Biochemist: The target is ependymin from Cypriniformes: MRSFILIFISGLSCCISAQPRPCESPTLYVGSVSMTAADGIITSAASYSYDAHAQQIRFRNYMNVFNESITMDLLLLFQQGVMYEIDYSRLSCQKKVLESSFHPTRVPADAVFMGQVILGTMSVPGLGLLTNSWVGEIPEIQTQYMLTFTEFTCLPVSAMVFTPQTGWITFSFYNHLLGVQNPQDFVPPFFCPTAAPEEHLPKTNFLKAMRLSR

The starting design is a 71-residue minibinder: RRDWDSFFDDDDDDLDSVLRTLVKLQILFLADPEEFFRQLDRFANRGRSPALRALFAGNIEEFIRELRRNR

Predicted complex (target, then binder):
């Protein structure tokens, strides 16, 4: 009697432990992301192109804080060690040093599987999107997080980050397409500098530096 | 560990600098998620921008006060 119960419990634990494992995002895709922070005072929406093989990101953002907003267009080329801050409306571009390392987007290896859910409807095959949710902590900085990624492609769907100092920061990811349809996303515009990047350029002098007289 | 601090140019504490810093912080979630958490902690606790610290803390009166000092 006891031996059968122990075997059954061991068998059940084995089946339960066959859950999804932390995964890494696709190497090459485009998507969109929205962010909300500071109880909705900070909001943003962006579109991006992501390439973990060539270690490059194009990021086009609209950020709002209260009644003030900014648009930014950023090209990060980690292998080349440069980034570009692009402004098509002014035909201006600032080339900066990018000494930082690239690490692909992923579910952290030590994240705890929380559950599997379907976005949309389960009533018709193909109308639902199977997702996995993960939770984790970083005690050293009093941080807790919850991440949701798609099961079969490991694309981000949502992220919620809490710290006592910031409160909740929430990301929503959507409009994914695998691959990058416009290879020009990773090419600096023609008006961008071709010389060595500027390491220190005061922001108040950015346009002045780009408008040097003959 | 590379120096992500130089990715952020947060010496100024005006609204434009705050907005630029927030945009760059978002990119970090895609480009280096572990570093995103470290930089979030830095900006909230040890960053050079009093306005950004106040904003993250939800202290809106202090945030507005800090922006007025730099205008």
């Amino acid at each position: 009697m006891r031996s059968f119960i122990l075997i059954f419990i061991s068998g059940l634990s084995c089946c339960i432990s066959a859950q999804p494992r932390p995964c890494e995002s696709p190497t090459l895709y485009v998507g969109s992301v929205s962010m909300t922070a500071a109880d909705g005072i900070i909001t943003s929406a962006a579109s991006y192109s992501y390439d973990a093989h060539a270690q490059q990101i194009r990021f086009r953002n609209y950020m709002n804080v209260f009644n003030e907003s900014i648009t930014m267009d950023l090209l990060l080329l980690f292998q080349q060690g440069v980034m570009y801050e692009i402004d098509y409306s002014r035909l201006s571009c600032q080339k900066k040093v990018l000494e930082s390392s690239f690490h692909p987007t992923r579910v952290p290896a030590d994240a705890v599987f929380m559950g599997q859910v379907i976005l949309g409807t389960m009533s018709v095959p193909g109308l639902g999107l199977l997702t996995n949710s993960w939770v984790g902590e970083i005690p050293e900085i009093q941080t807790q997080y919850m991440l949701t990624f798609t099961e079969f492609t490991c694309l981000p769907v949502s992220a919620m980050v809490f710290t006592p100092q910031t409160g909740w920061i929430t990301f929503s990811f959507y409009n994914h397409l695998l691959g990058v349809q416009n290879p020009q996303d990773f090419v600096p515009p023609f008006f961008c500098p071709t010389a060595a990047p500027e390491e220190h350029l005061p922001k108040t002098n950015f346009l002045k530096a780009m408008r040097l007289s003959r | 560990r590379r120096d992500w601090d130089s990715f952020f140019d947060d010496d100024d504490d005006d609204l434009d600098s705050v907005l630029r810093t927030l945009v760059k912080l978002q990119i970090l979630f895609l480009a280096d998620p572990e570093e995103f958490f470290r930089q979030l902690d830095r900006f909230a606790n040890r960053g050079r921008s009093p306005a950004l610290r106040a904003l993250f803390a939800g202290n809106i009166e202090e945030f507005i006060r800090e922006l007025r000092r730099n205008r």

Where does it sit?

Structural biologist: Its first helix lies across target strands bearing F59, M63 and M72. Its second faces target I138, V161 and I169, and the later helices reach target I42 and F66. Each change's effect is inferred from modelling, so structures and outcomes alike are computed, not measured.

Biochemist: Which way does binding move with D3E+L19Q in the binder?

Structural biologist: Sharply upward, in the prediction. In helix 1, Q19 keeps leucine's contacts with target V65 and I70, adds M63 and hydrogen-bonds to the backbone of E68. In the opening loop, E3 settles against target S100 and makes a backbone hydrogen bond to it. Neither change can take sole credit, and both carry forward as the baseline.

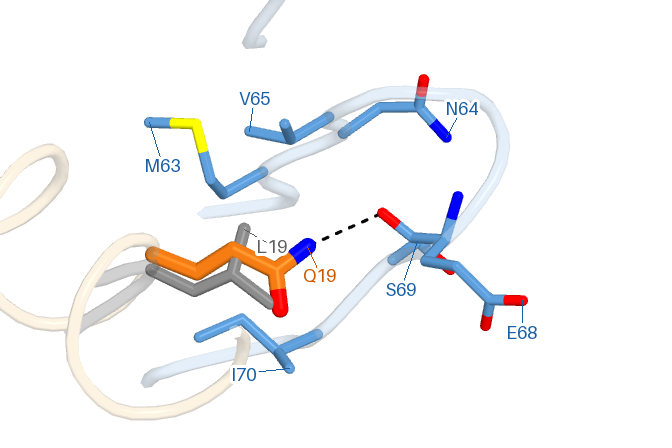
L19Q, with the old side chain gray, the new one orange and target residues including M63, V65, E68 and I70 blue. Only one of the repeated predictions is pictured each time, with dashes for its possible hydrogen bonds; the text counts only contacts that most of the models share.

Biochemist: How would you sum up S6E+F56P?

Structural biologist: A large predicted decline. In helix 3, proline touches target P164 and Q165 as well as phenylalanine's partner T166, but the binder shifts and its E3 loses the bond to target S100. Loop residue E6 finds no lasting partner. Proline may distort the helix, since it lacks a backbone amide hydrogen.

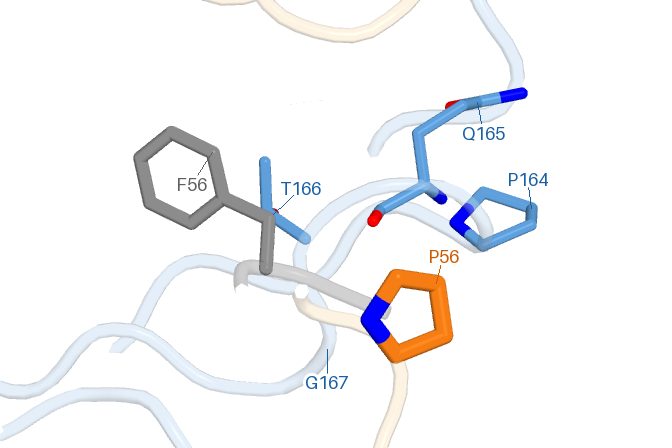
F56P near target P164, Q165 and T166, with the old binder overlaid on the new pose.

Biochemist: Would D11S+L55W be preferred over the baseline?

Structural biologist: No, the baseline is predicted to bind far better. L55 in helix 3 rests on target I42, while tryptophan also reaches A37, A38, T166 and I169. However, loop residue 11 gives up faint target contacts, and binder D9 and E3 lose their bonds to target K96 and S100. The extra bulk may disturb the fit elsewhere.

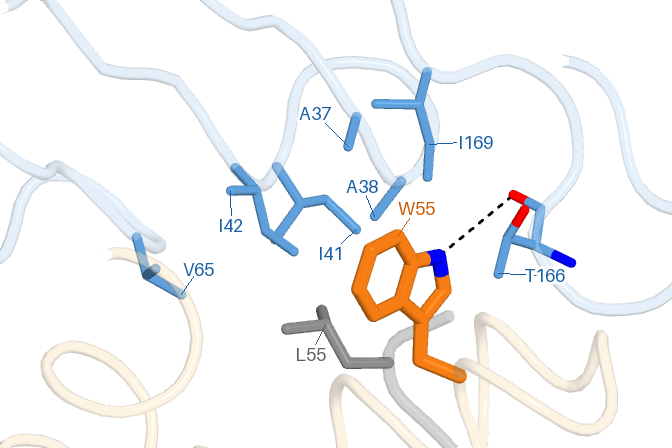
L55W among target A37, A38, I42, T166 and I169.

Biochemist: Where does Q19M+P33I take binding?

Structural biologist: Nowhere; the prediction stays about flat, so neither is kept. Methionine spreads over the target's M63 to I70 stretch without glutamine's hydrogen bond, while I33 in helix 2 meets target P108. Added packing may make up for the missing bond.

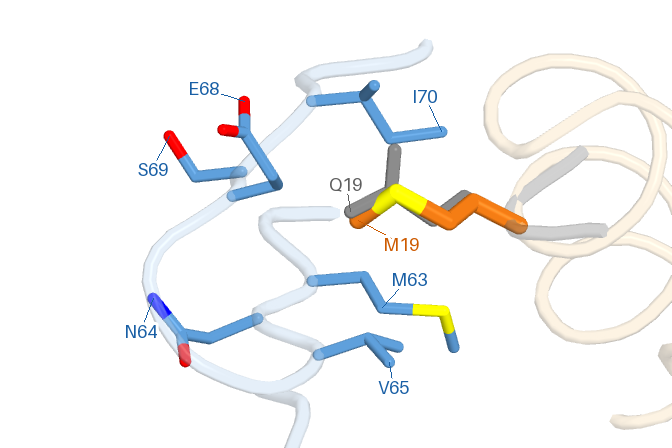
Q19M beside target M63, N64, V65, E68, S69 and I70.

Biochemist: What is predicted for D32N+I64R?

Structural biologist: Improvement. In the loop after helix 1, N32 retains aspartate's hydrogen bond to target H103 and adds one to the backbone of S101, plausibly because its amide can donate where aspartate only accepts. Binder P33 and E34 also engage H103. In helix 4, R64 loses isoleucine's slight brush with target F66. The contacts point toward N32 without isolating it, and both changes join the baseline.

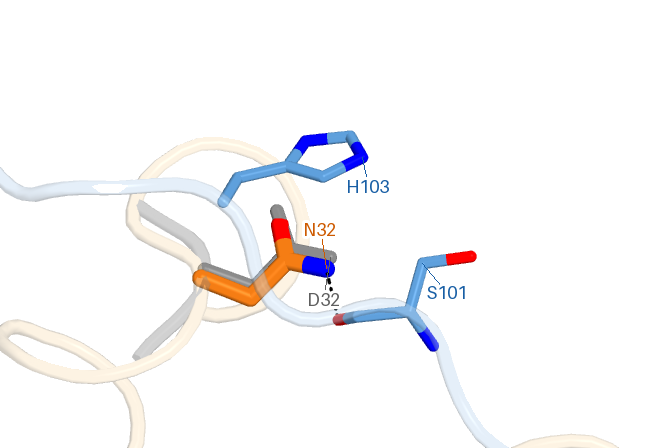
D32N beside target S101 and H103.

Biochemist: Is I27V+R38Y preferable to that baseline?

Structural biologist: No, neither is expected to bind better. Valine in helix 1 stays on target F59 and trades L74 for L76. In helix 2, tyrosine reaches target E140 and I141 where arginine has no regular partner, but binder P33 and E34 let go of target H103. Gains and losses may cancel.

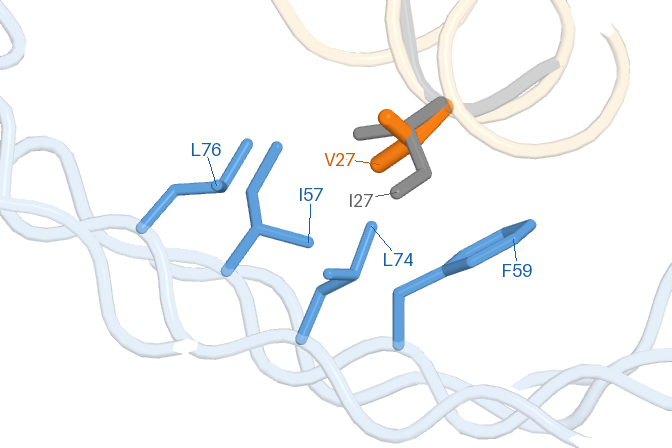
I27V among target I57, F59, L74 and L76.

Biochemist: Which direction for D9L+Q19I?

Structural biologist: Downward, as modelled. Loop residue 9 exchanges a salt bridge with target K96 for contact with K203. I19 still lies against target M63, V65 and I70, but its side chain cannot hydrogen-bond to E68. The methionine mutant manages without that bond, so isoleucine's branched shape or the lost salt bridge may matter more.

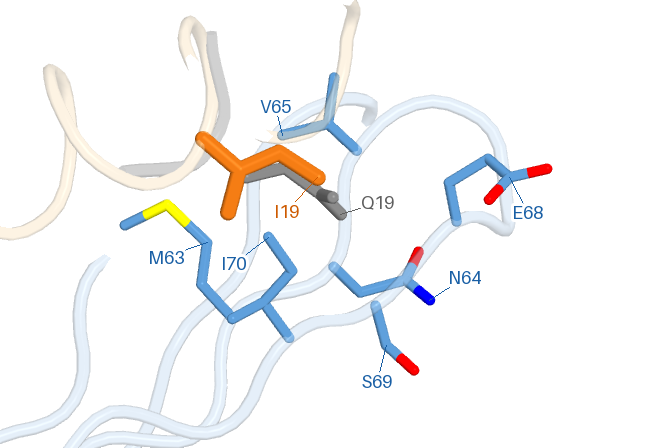
Q19I beside target M63, V65, E68 and I70.

Biochemist: Your short verdict on F8Y+L40V?

Structural biologist: A steep decline in predicted binding. L40 in helix 2 nestles against target T166 and I169, whereas the shorter valine only grazes T163. Loop residue 8 hardly engages the target either way. Lost reach at position 40 is a plausible cause, and valine also suits helices less well.

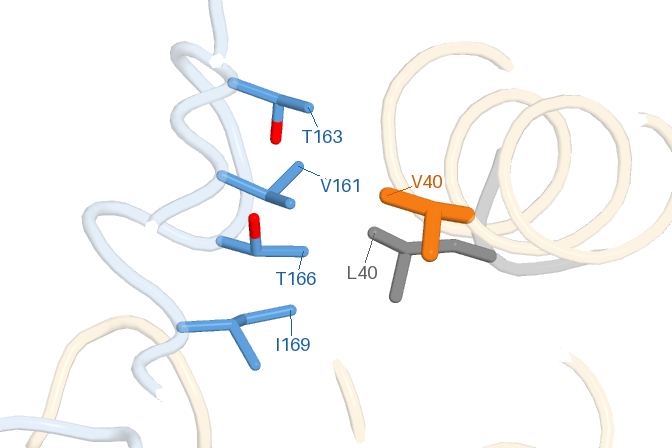
L40V near target V161, T163, T166 and I169.

Biochemist: Would you choose D13N+P33I over the baseline?

Structural biologist: No, their predicted binding is similar. Residue 33 swaps target H103 for P108, and loop residue 13 loses a marginal contact with target K208. Both mutants containing I33 come out level, suggesting that it is tolerated.

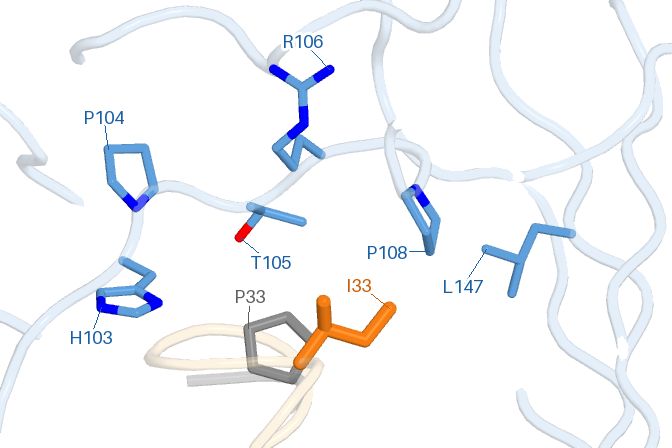
P33I near target H103, T105 and P108.

Biochemist: How does binding move with F37P+R38Y?

Structural biologist: It holds roughly steady in the prediction. F37 in helix 2 covers target I138, T143, Y145 and V161, and proline retains only I138. Y38, however, leans on target I138, E140 and I141 and hydrogen-bonds to E140, perhaps compensating for the missing aromatic ring. The baseline stays.

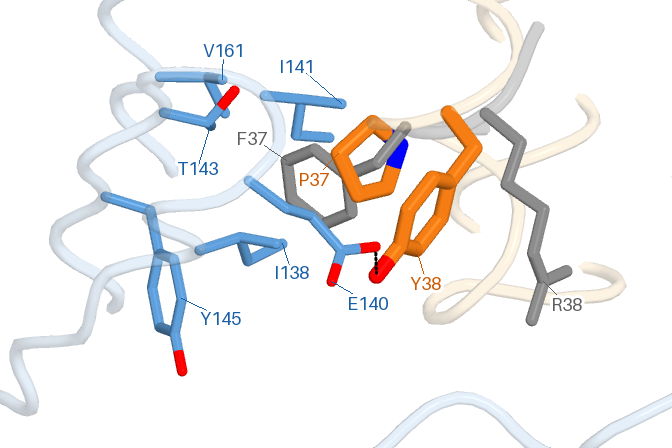
F37P+R38Y among target I138, E140, I141, T143, Y145 and V161.

Biochemist: Briefly, what follows from F8L+Q19Y?

Structural biologist: A large decline in modelled binding. Tyrosine reproduces glutamine's contacts, including the bond to target E68's backbone, and residue 8 stays clear of the target. Binder S6 loses its bond to target V97, and binder F7 trades target M83 for L98. These contacts don't explain so large a drop, though the ring may be an awkward fit.

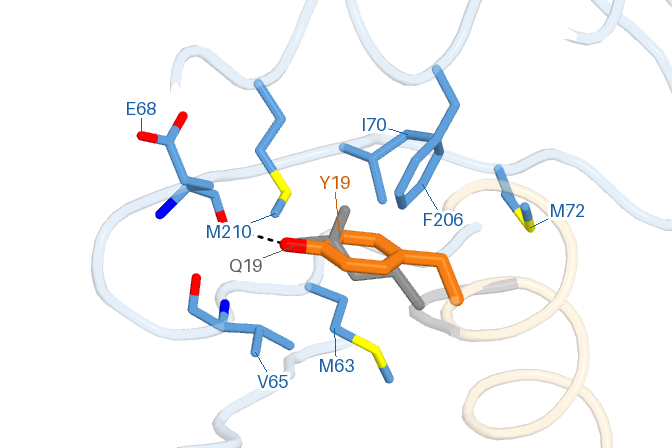
Q19Y near target M63, V65, E68, I70 and M72.

Biochemist: Would F7I+N45D be favored over the baseline?

Structural biologist: No, the baseline is expected to bind better. F7 in the opening loop lies on target L76 and M83, and N45 in helix 2 meets target Q165. Neither replacement holds on to the target, and binder D9 loses its salt bridge with target K96. The aromatic ring may anchor that loop, but either change could be responsible.

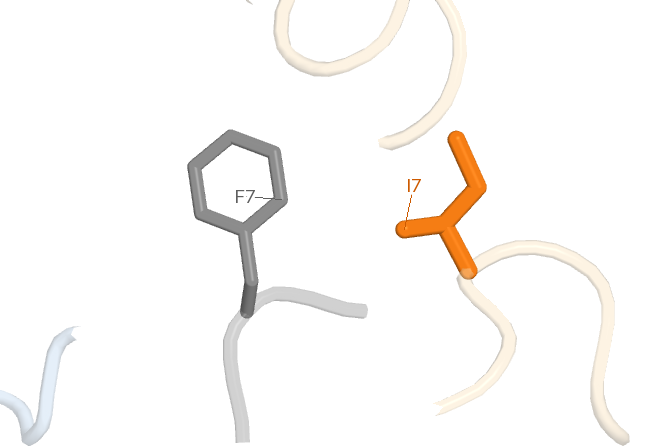
F7I, with the old binder overlaid on the new pose and no target residue close enough to draw.

Biochemist: Which way for N32H+N70D?

Structural biologist: Neither way; computed binding is about level. Histidine, like asparagine, hydrogen-bonds to target S101 and H103, so it may fill the same role. Near the binder's end, residue 70 loses only a glancing contact with target R211.

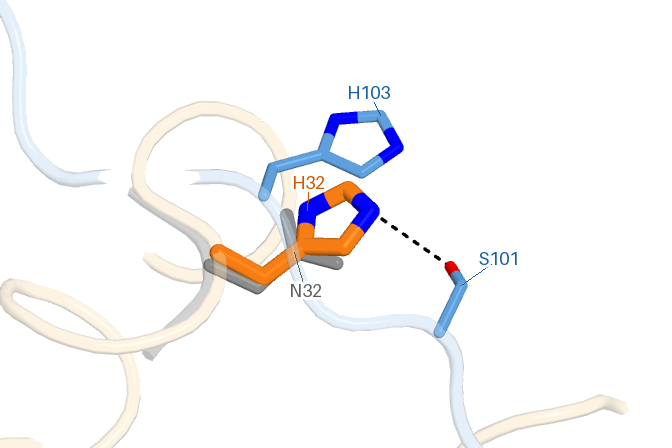
N32H beside target S101 and H103.

Biochemist: A verdict on the predicted effect of D5H+F37K?

Structural biologist: Decline. Like proline at position 37, lysine keeps only target I138, but now there is no Y38 beside it, and a charge faces a largely nonpolar patch. That seems the likelier cause, since loop residue 5 has no lasting target contact before or after.

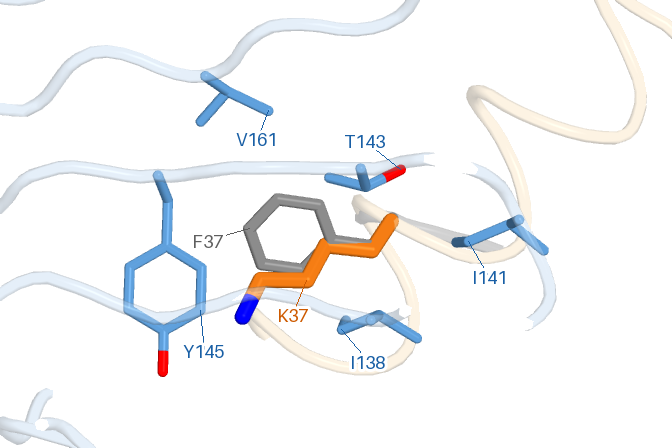
F37K near target I138, I141, T143, Y145 and V161.

Biochemist: Would you take L40D+R71M over the baseline?

Structural biologist: No, the baseline binds far better in the prediction. Aspartate leaves target T166 and I169 for I141, and binder N32 loses its bond to target S101. Terminal residue 71 gives up only a faint contact with target R211. Together with the valine mutant, this suggests that position 40 needs leucine's nonpolar reach.

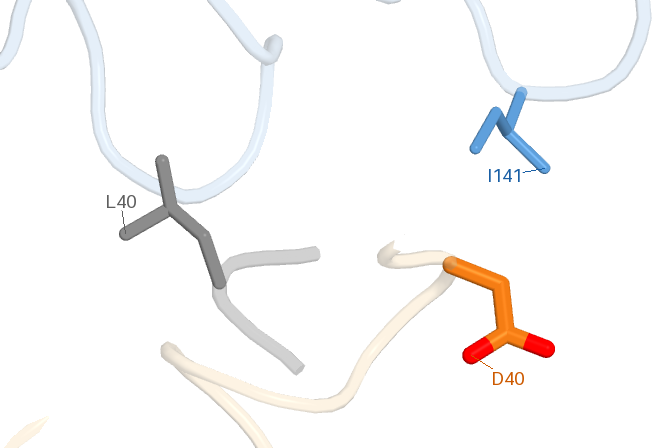
L40D near target I141, with the old binder overlaid on the new pose.

Biochemist: Which design comes out best overall?

Structural biologist: The one carrying D3E+L19Q+D32N+I64R, predicted to bind far better than the start, with a confidently modelled interface: RREWDSFFDDDDDDLDSVQRTLVKLQILFLANPEEFFRQLDRFANRGRSPALRALFAGNIEEFRRELRRNR

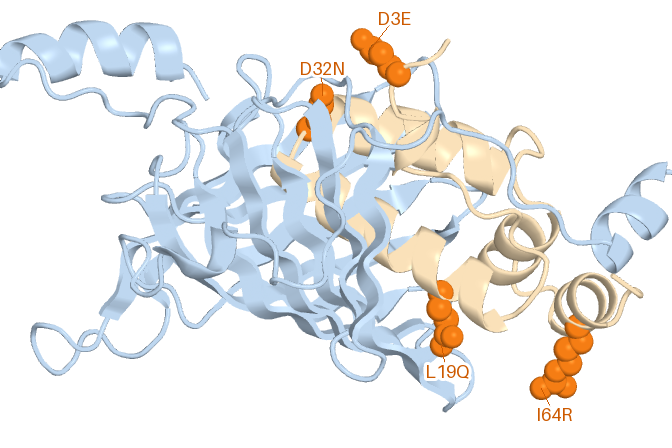
The final complex, with the target pale blue, the binder pale orange and the side chains that differ from the start as orange spheres.

Biochemist: So what does this target want from a binder?

Structural biologist: The predictions favor a largely nonpolar core with well-placed polar partners. Binder V23, I27 and L30 gather around target F59, while binder F29 and F36 cover target F171. Leucine appears to suit position 40 against target T166 and I169, and phenylalanine suits positions 7, 37 and 56, though Y38 may compensate for losing F37. Glutamine at 19 and asparagine or histidine at 32 supply hydrogen bonds to target E68, S101 and H103, with methionine apparently tolerated at 19.

The predictions disfavor mutants with valine or aspartate at 40, lysine at 37, isoleucine at 7, isoleucine or tyrosine at 19, tryptophan at 55 or proline at 56. Because the changes come in pairs, each single-position preference is an inference. Touching more of the target is not enough, and the predictions favor additions that leave the main anchors in place.